# Reading a nanobody interface, variant by variant

The binder covers a largely helical surface of an ATP-binding protein from Thermomonosporaceae, where a hydrophobic patch lies among acidic and basic side chains. The binder is a nanobody, with three variable loops (CDR1, CDR2 and CDR3) on a supporting framework. Every structure and outcome here comes from computer prediction, with no binding measured.

Target sequence: MEWTLTYPGLPAMVPAARAFVRAMLEETPRAEDVELVTSELVANSLRHTPAGLSGGTFTVAVTVRHGWARVAVTDSGSGDWRHAASRPGDDEEYGRGLLIVEVCADKAGHDVAEDGQTMWAEFTWRIR

Starting nanobody: QVQLVESGGGLVQAGASLRLSCAASGSLSTYSIIFMGWYRQAPGKQRELVAAIVSSNGKTNYADSVKGRFTISRDRAKNMVYLQMNSLKPEDTAVYYCNFLGFRGDDRYDSWGQGTQVTVSS

This is the structural model for those sequences.
Amino acid sequence: MEWTLTYPGLPAMVPAARAFVRAMLEETPRAEDVELVTSELVANSLRHTPAGLSGGTFTVAVTVRHGWARVAVTDSGSGDWRHAASRPGDDEEYGRGLLIVEVCADKAGHDVAEDGQTMWAEFTWRIR
Amino acid sequence: QVQLVESGGGLVQAGASLRLSCAASGSLSTYSIIFMGWYRQAPGKQRELVAAIVSSNGKTNYADSVKGRFTISRDRAKNMVYLQMNSLKPEDTAVYYCNFLGFRGDDRYDSWGQGTQVTVSS
Repeated sequence: MEWTLTYPGLPAMVPAARAFVRAMLEETPRAEDVELVTSELVANSLRHTPAGLSGGTFTVAVTVRHGWARVAVTDSGSGDWRHAASRPGDDEEYGRGLLIVEVCADKAGHDVAEDGQTMWAEFTWRIR
Repeated sequence: QVQLVESGGGLVQAGASLRLSCAASGSLSTYSIIFMGWYRQAPGKQRELVAAIVSSNGKTNYADSVKGRFTISRDRAKNMVYLQMNSLKPEDTAVYYCNFLGFRGDDRYDSWGQGTQVTVSS
């Protein structure tokens, strides 16, 4: 099963994105992990769209299967997201978010396209 | 008001052991604490993750520089986290901070302690 919602690129939307993901995974042992990881992925998306208040969006996709789930956050950021951080403080905050994702998720990555990028994380658990 | 309080730091010789503790003062009973970590910052360096533990499954993560020497553990009932530091080296000298991450509804809890100094002399 897969669910997708698109949000305005505003910090105020982060709790809504978390609630959406938590609800889809509420019956699993990973709901809290996915919630934290989603928070970090969305925060990263907002960092790469500083004009988010001017019409930017981010899309959260959740896929749930037996013993496995994936969350993906897609935005209209540039294909060169690794160079989007131009200030020292931005690099540190970006690095901390990625570290939290790596610790809490079982697998993570990103896919970059000319008109946007997707960051994703995967979670596994034992059935039974 | 909830605060994290680190304890157990000090001045020791190389090869010694220390155990750090991190406790929340105040009410965390309404938060779901998901991530608990120890970070350190040496003078002139960026703060780095030393060890972390994930609440849901107890999974741990360690910086390469401390693997095999440091052990993170938790008391699940009390939301306490510990860092056992064995075979200390002068390069372990830093201020050590604990960090708890969690949620209460729409609120994100992202709290740091004030830090505890660890100094390892040769």

Numbering runs sequentially along each chain rather than following an antibody scheme. Residues belong to the nanobody unless marked as the target's. Each variant is built on the running best, initially the starting design, and compared with it.

## Variant 1

What happens with Val54 to Asp in CDR2, plus Asn99 to Arg and Arg108 to Lys in CDR3?

The variant ranks far worse, with no reliable placement on the target. Val54 normally packs against target Val103 and Cys104, an unwelcoming spot for a charge. Arg at 99 may repel target Arg96, to which Asn hydrogen-bonds, while Lys could plausibly keep Arg108's salt bridge to target Glu40.

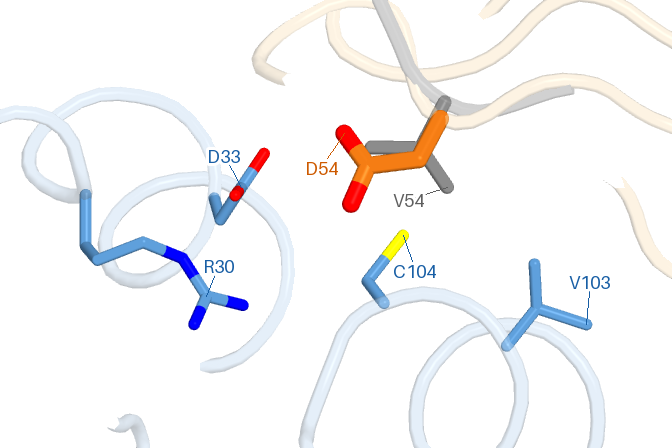
Val54 to Asp on the earlier pose near target Val103 and Cys104, with the old side chain gray, the new orange and target residues blue. These views use one predicted model apiece and draw its polar contacts as dashes; the text follows the consensus of the predictions, so the two can differ.

## Variant 2

How does CDR3 take Leu101 to Asn, Phe103 to Ala and Asp106 to Asn?

It ranks far worse, and its pose is uncertain. Leu101 covers target Leu36 and Ile100, Phe103 covers target Arg18, Glu35 and Leu36, and Asp106 meets target Pro15 and Arg18. Stripping away two hydrophobic side chains is the likeliest cause.

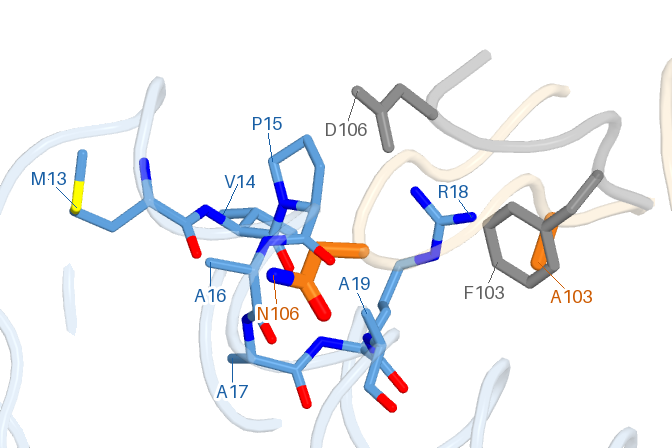
Asp106 to Asn and Phe103 to Ala on the earlier pose, by target Pro15 and Arg18.

## Variant 3

What about three neighbors in CDR3: Gly105 to Ile, Asp106 to Glu and Asp107 to Ser?

Together they rank far worse, leaving the binding mode unresolved. In the running best, the backbones of Gly105 and Asp106 hydrogen-bond to target Arg18, which Asp107 only grazes. Branched Ile may prevent a loop shape that flexible Gly allows.

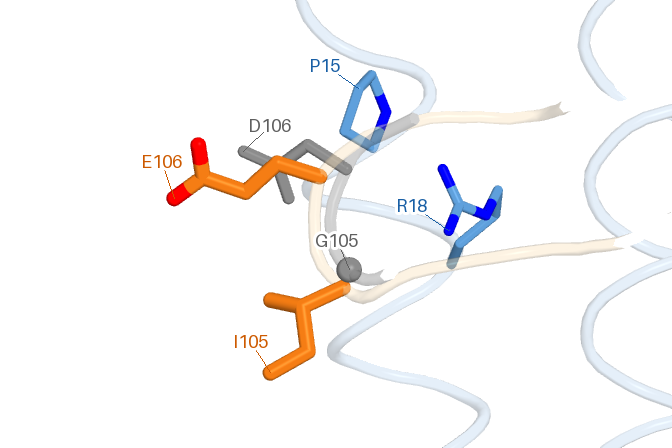
Gly105 to Ile and Asp106 to Glu on the earlier pose, by target Pro15 and Arg18.

## Variant 4

How does Phe35 to Glu in CDR1 fare alongside Asp106 to Glu?

This pair ranks far worse and yields no dependable complex. Phe35 rests on target Val103, so Glu would bring a charge against a nonpolar surface. The longer acid at 106, beside target Pro15 and Arg18, may also contribute.

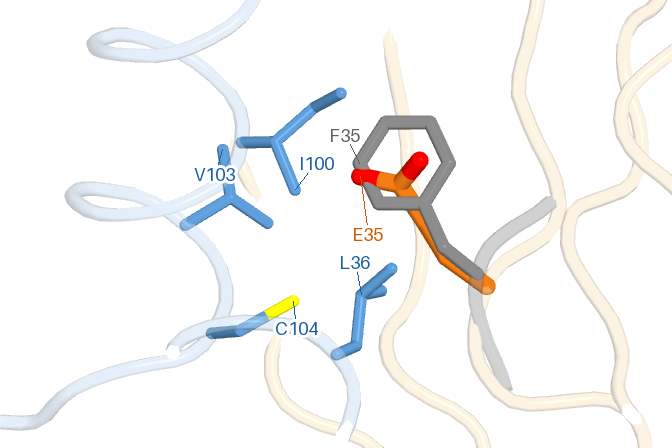
Phe35 to Glu on the earlier pose, facing target Leu36, Ile100, Val103 and Cys104.

## Variant 5

What follows from Leu28 to Thr in CDR1, Ser55 to Ile in CDR2 and Asp106 to Gly?

The result ranks far worse, with no settled pose. Neither Leu28 nor Ser55 consistently touches the target. Gly may loosen the loop at target Pro15 and Arg18, but an indirect effect of the other mutations is also possible.

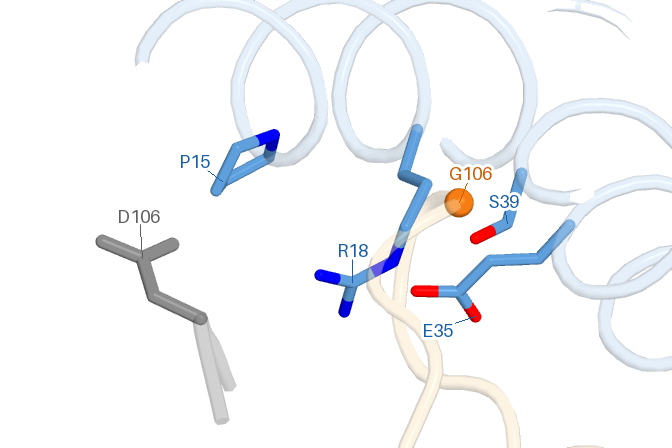
Asp106 to Gly on the earlier pose, near target Pro15 and Arg18.

## Variant 6

Where do Asn61 to Tyr in CDR2 and Phe103 to Trp leave the design?

It ranks better and becomes the running best, carrying both mutations forward. Tyr61 packs on target Val103 as Asn did, but offers a broader, more hydrophobic face. Trp103 keeps Phe's contacts and also reaches target Glu32, hydrogen-bonding to its backbone.

Ile34 gains target Asp33 and Phe35 gains target Cys104, while Gly105 loses its bond to target Arg18 and Asp106 leaves target Pro15. Fuller packing may explain the gain, though neither mutation is tested alone.

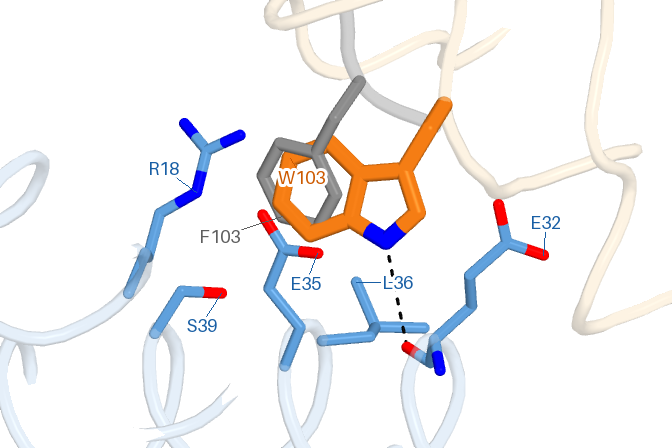
Phe103 to Trp among target Arg18, Glu32, Glu35, Leu36 and Ser39.

## Variant 7

What is the effect of Asn57 to Glu in CDR2 with Asp106 to Pro?

The variant ranks worse, and the nanobody shifts. Asn57 only brushes the target, whereas Glu57 sits near the like charge of target Glu32. Pro106 packs on target Pro15 but gives up the backbone bond to target Arg18.

Ile33 picks up target Arg18, Glu35 and Leu36, while Ser32 and Ile34 lose target Glu32. Repulsion and the lost bonds probably outweigh the new packing.

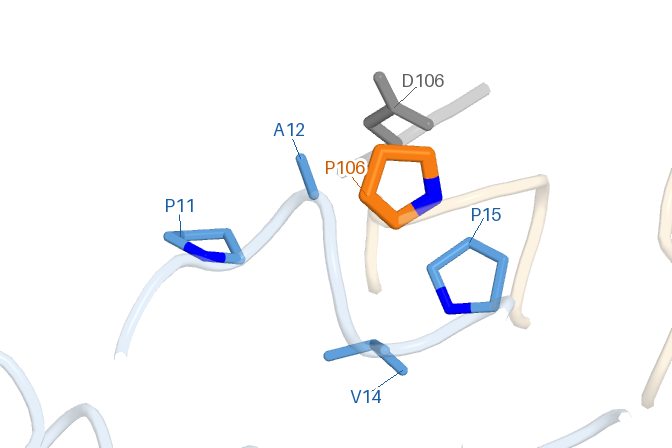
Asp106 to Pro near target Pro11, Val14 and Pro15, with the old binder laid onto the new pose.

## Variant 8

How do Leu28 to Thr and Ser32 to Arg in CDR1 combine with Trp103 to Phe?

This combination ranks better, and all three mutations enter the running best. Ser32 hydrogen-bonds to target Glu32, whereas Arg forms salt bridges with both target Glu32 and Glu35, despite lying near target Arg18 and Arg22. Phe103 gives up target Glu32 and adds target Ser39, Ile34 loses target Asp33, and Thr28 makes no lasting contact.

The salt bridges are a plausible source of the gain, though not an isolated one. The return to Phe shows that Trp is not essential.

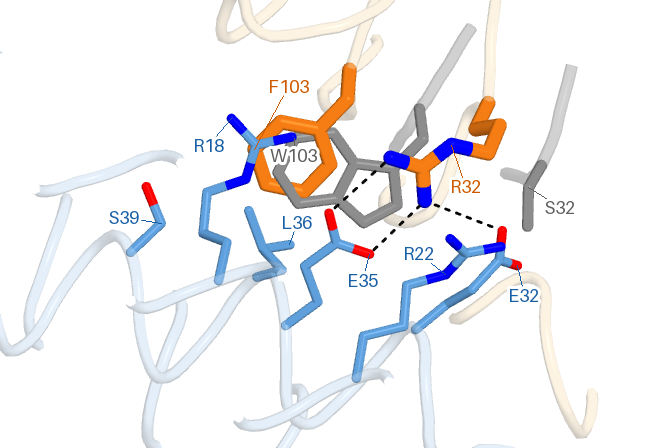
Trp103 to Phe and Ser32 to Arg, with target Arg18, Arg22, Glu32, Glu35 and Leu36.

## Variant 9

What comes of Arg32 to Glu together with Asp110 to Glu in CDR3?

The design ranks far worse. Position 32 trades its salt bridges for likely repulsion from target Glu32 and Glu35. Glu110 retains Asp's salt bridge to target Arg96, but Asn99 and framework Trp112 both lose that arginine, so either site could be responsible.

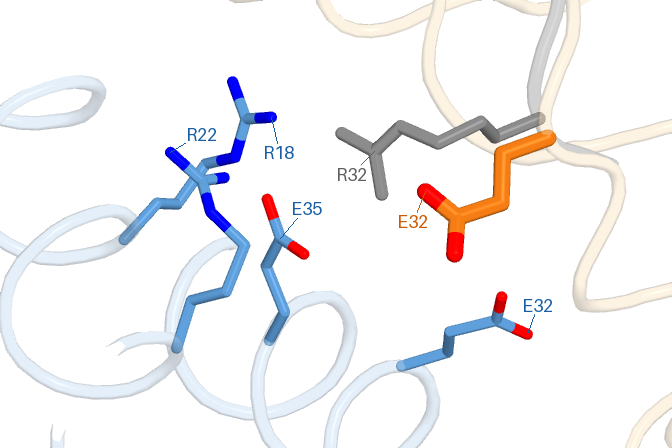
Arg32 to Glu beside target Arg18, Arg22, Glu32 and Glu35.

## Variant 10

How do Arg32 to Lys, Gly105 to Arg and Arg108 to Thr compare?

They rank far worse, and the nanobody cannot be placed with confidence. Lys preserves the charge facing target Glu32 and Glu35. The other mutations look more disruptive: Arg105 would bring positive charge toward target Arg18, and Thr108 cannot form a salt bridge with target Glu40.

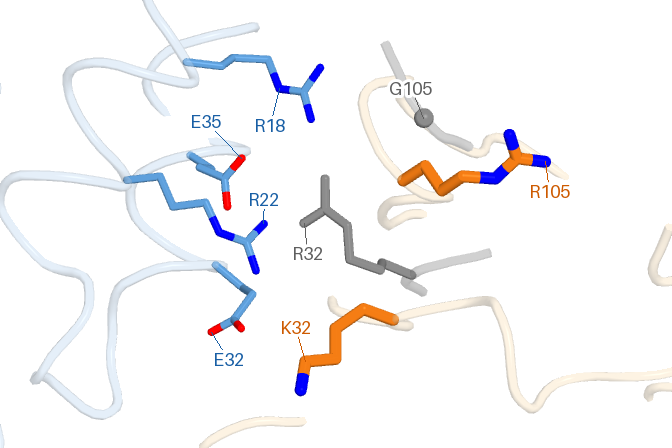
Arg32 to Lys and Gly105 to Arg, with target Arg18, Arg22, Glu32 and Glu35.

## Variant 11

What does Ser56 to Gln in CDR2 do when paired with Arg108 to Lys?

The pair ranks far worse. Ser56 hydrogen-bonds to target Asp33, while Gln bonds to the backbone of target Pro29, Glu32 and Asp33 and packs on target Arg30 and Glu32. Lys108 keeps the bridge to target Glu40 and avoids Arg108's closeness to target Arg96. These seemingly favorable contacts do not explain the drop.

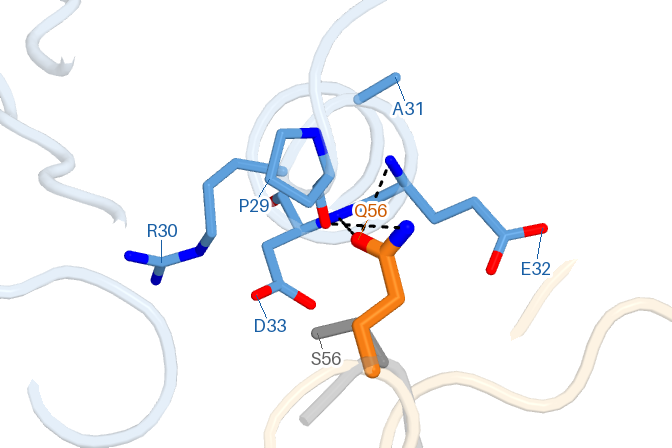
Ser56 to Gln beside target Pro29, Arg30, Glu32 and Asp33.

## Variant 12

What if Val54 to Leu joins Asp107 to Trp and Arg108 to His?

The outcome is a far worse ranking and an unreliable pose. Larger Leu may crowd target Val103 and Cys104, and Trp adds bulk where Asp hardly meets target Arg18. His, shorter than Arg and mostly neutral, probably loses the bridge to target Glu40.

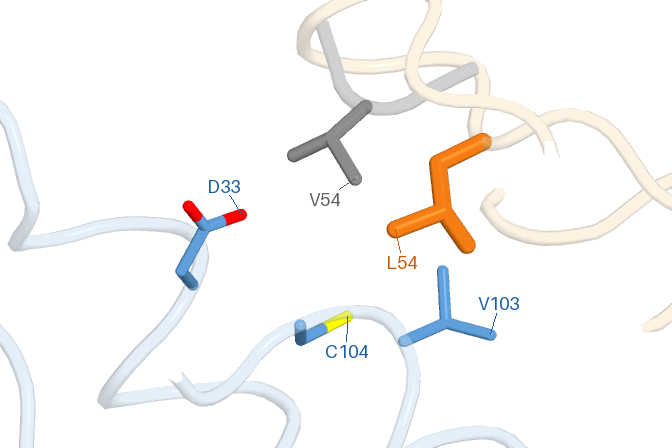
Val54 to Leu near target Asp33, Val103 and Cys104.

## Variant 13

How does the design respond to Ile34 to Ser in CDR1 and Phe103 to Lys?

It ranks far worse. Small Ser scarcely reaches target Glu32 and Leu36, which Ile packs against. Lys103 forms a salt bridge with target Glu35 but nears target Arg22 and gives up packing on target Arg18, Leu36 and Ser39. Arg32 also loses its bridge to target Glu35. One new charge pair apparently cannot make up for uncovering target Leu36.

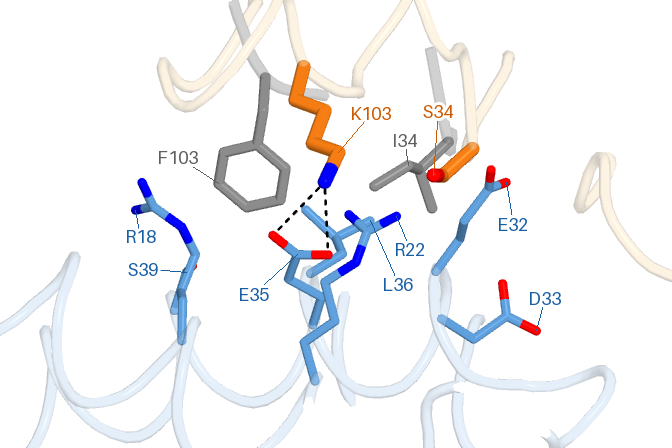
Phe103 to Lys and Ile34 to Ser, around target Arg22, Glu32, Glu35 and Leu36.

## Variant 14

Where does Ser56 to Met with Asp107 to Trp land?

It ranks far worse, without a trustworthy model of the complex. Met has no hydroxyl to replace Ser56's hydrogen bond to target Asp33. Trp107 may also disturb the loop near target Arg18, and the two effects cannot be separated.

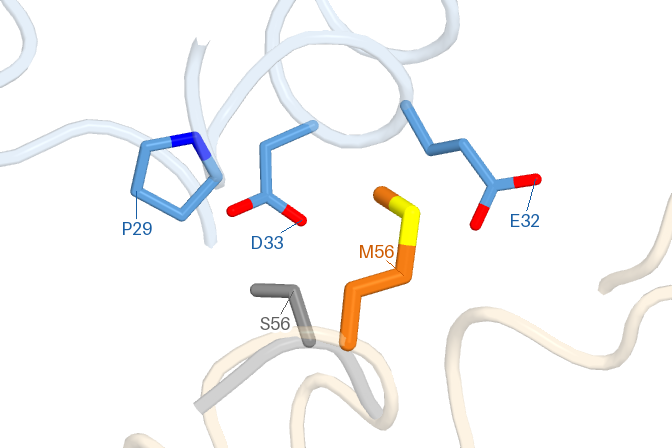
Ser56 to Met on the earlier pose, by target Pro29, Glu32 and Asp33.

## Variant 15

What results from Ile34 to Pro, Phe103 to Asp and Gly105 to Tyr?

This variant ranks far worse, and its position is unclear. Ile34 and Phe103 both cover target Leu36. Pro may distort CDR1, Asp would put an acid beside target Glu35, and Tyr could upset Gly105's backbone bond to target Arg18.

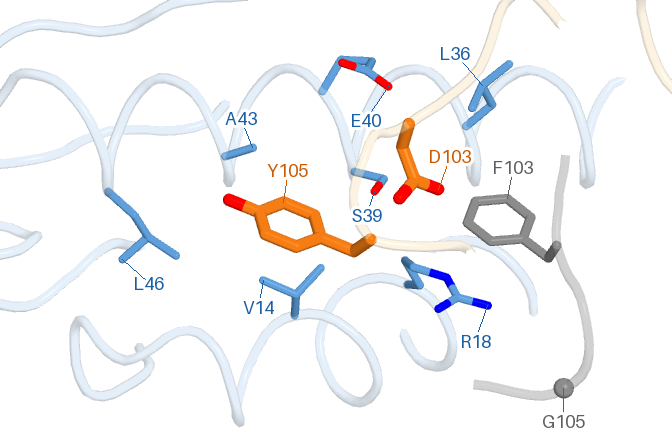
Phe103 to Asp and Gly105 to Tyr on the earlier pose, near target Arg18, Leu36 and Ser39.

## Variant 16

How do Phe35 to Tyr, Phe103 to Asn and Asp110 to Glu turn out?

The three rank far worse, with no convincing pose. Tyr adds a hydroxyl near target Val103, and Glu lengthens the acid paired with target Arg96. The most drastic change is Asn103, which removes the ring from target Leu36 and is the likeliest cause.

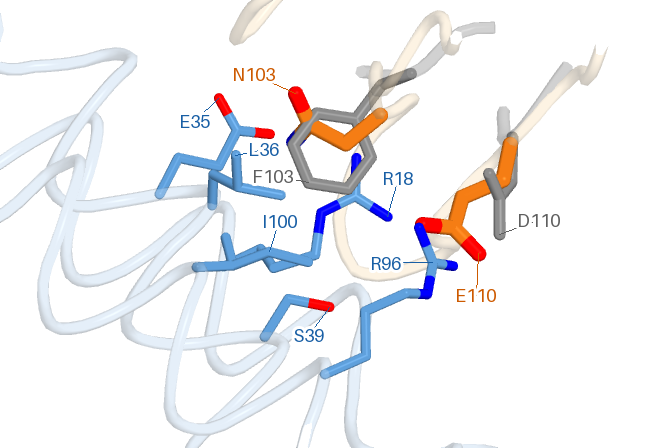
Phe103 to Asn and Asp110 to Glu on the earlier pose, with target Glu35, Leu36 and Arg96.

## Variant 17

What happens when Ile34 to Gln accompanies Arg108 to His?

The ranking is far worse, and the docking is doubtful. Polar Gln replaces a hydrophobic contact with target Leu36, while His is a weak charge partner for target Glu40. Either could account for the result.

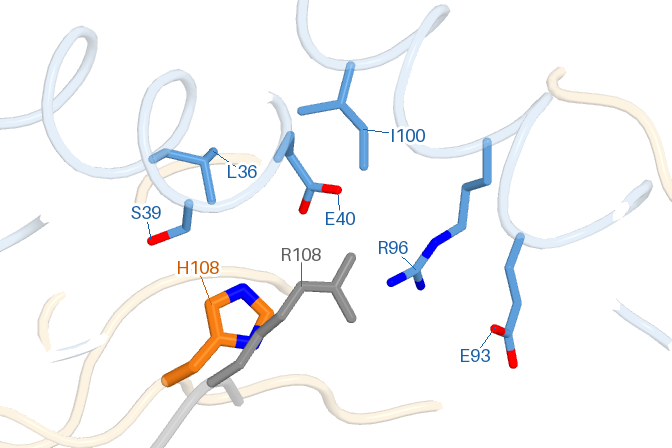
Arg108 to His near target Glu40, Glu93 and Arg96.

## Variant 18

How do Ser56 to Asp and Leu101 to Met perform?

They rank far worse, with no clear arrangement on the target. Asp56 would face the like charge of target Asp33 in place of a hydrogen bond. Met remains hydrophobic, but may fit target Leu36 and Ile100 less snugly than branched Leu.

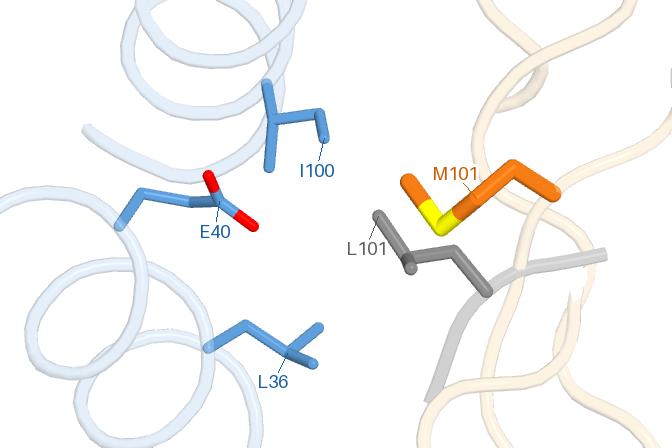
Leu101 to Met beside target Leu36, Glu40 and Ile100.

## What the target wants

Variant 8 is the overall best. It ranks far better than the start and has a confidently predicted interface, differing by Leu28 to Thr, Ser32 to Arg and Asn61 to Tyr.

Final nanobody: QVQLVESGGGLVQAGASLRLSCAASGSTSTYRIIFMGWYRQAPGKQRELVAAIVSSNGKTYYADSVKGRFTISRDRAKNMVYLQMNSLKPEDTAVYYCNFLGFRGDDRYDSWGQGTQVTVSS

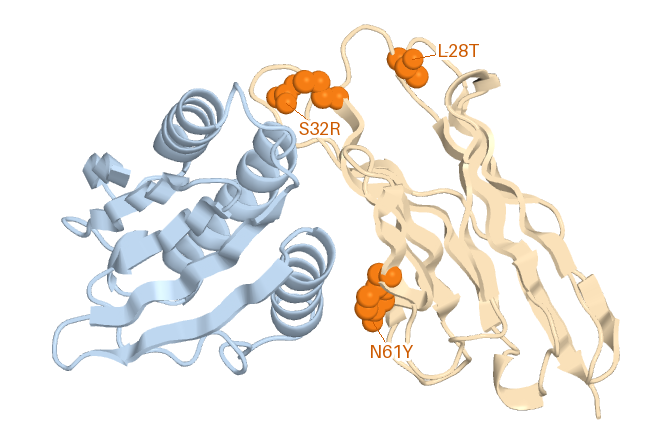
The final complex, with the target pale blue, the binder pale orange and side chains that differ from the start as orange spheres.

The predictions favor hydrophobic cover for the target's nonpolar patch. Ile34, Leu101 and an aromatic ring at 103 gather on target Leu36. Phe35, Val54 and Tyr61 surround target Val103, and framework Leu49 meets target Leu99.

Around that patch, they favor complementary polar groups. Arg32 pairs with target Glu32 and Glu35, Arg108 with target Glu40, and Lys59 with target Asp106. Asp110, Asn99 and Trp112 hold target Arg96, small Ser56 bonds to target Asp33, and the backbone at Gly105 and Asp106 engages target Arg18.

Because the mutations come in groups, each preference is an inference. The predictions argue against small or polar replacements in the hydrophobic contacts, acids at 32, 56 or 57 near target Glu32 and Asp33, and bulky side chains at 105 or 107. Even keeping a charge or adding contacts does not guarantee a better ranking.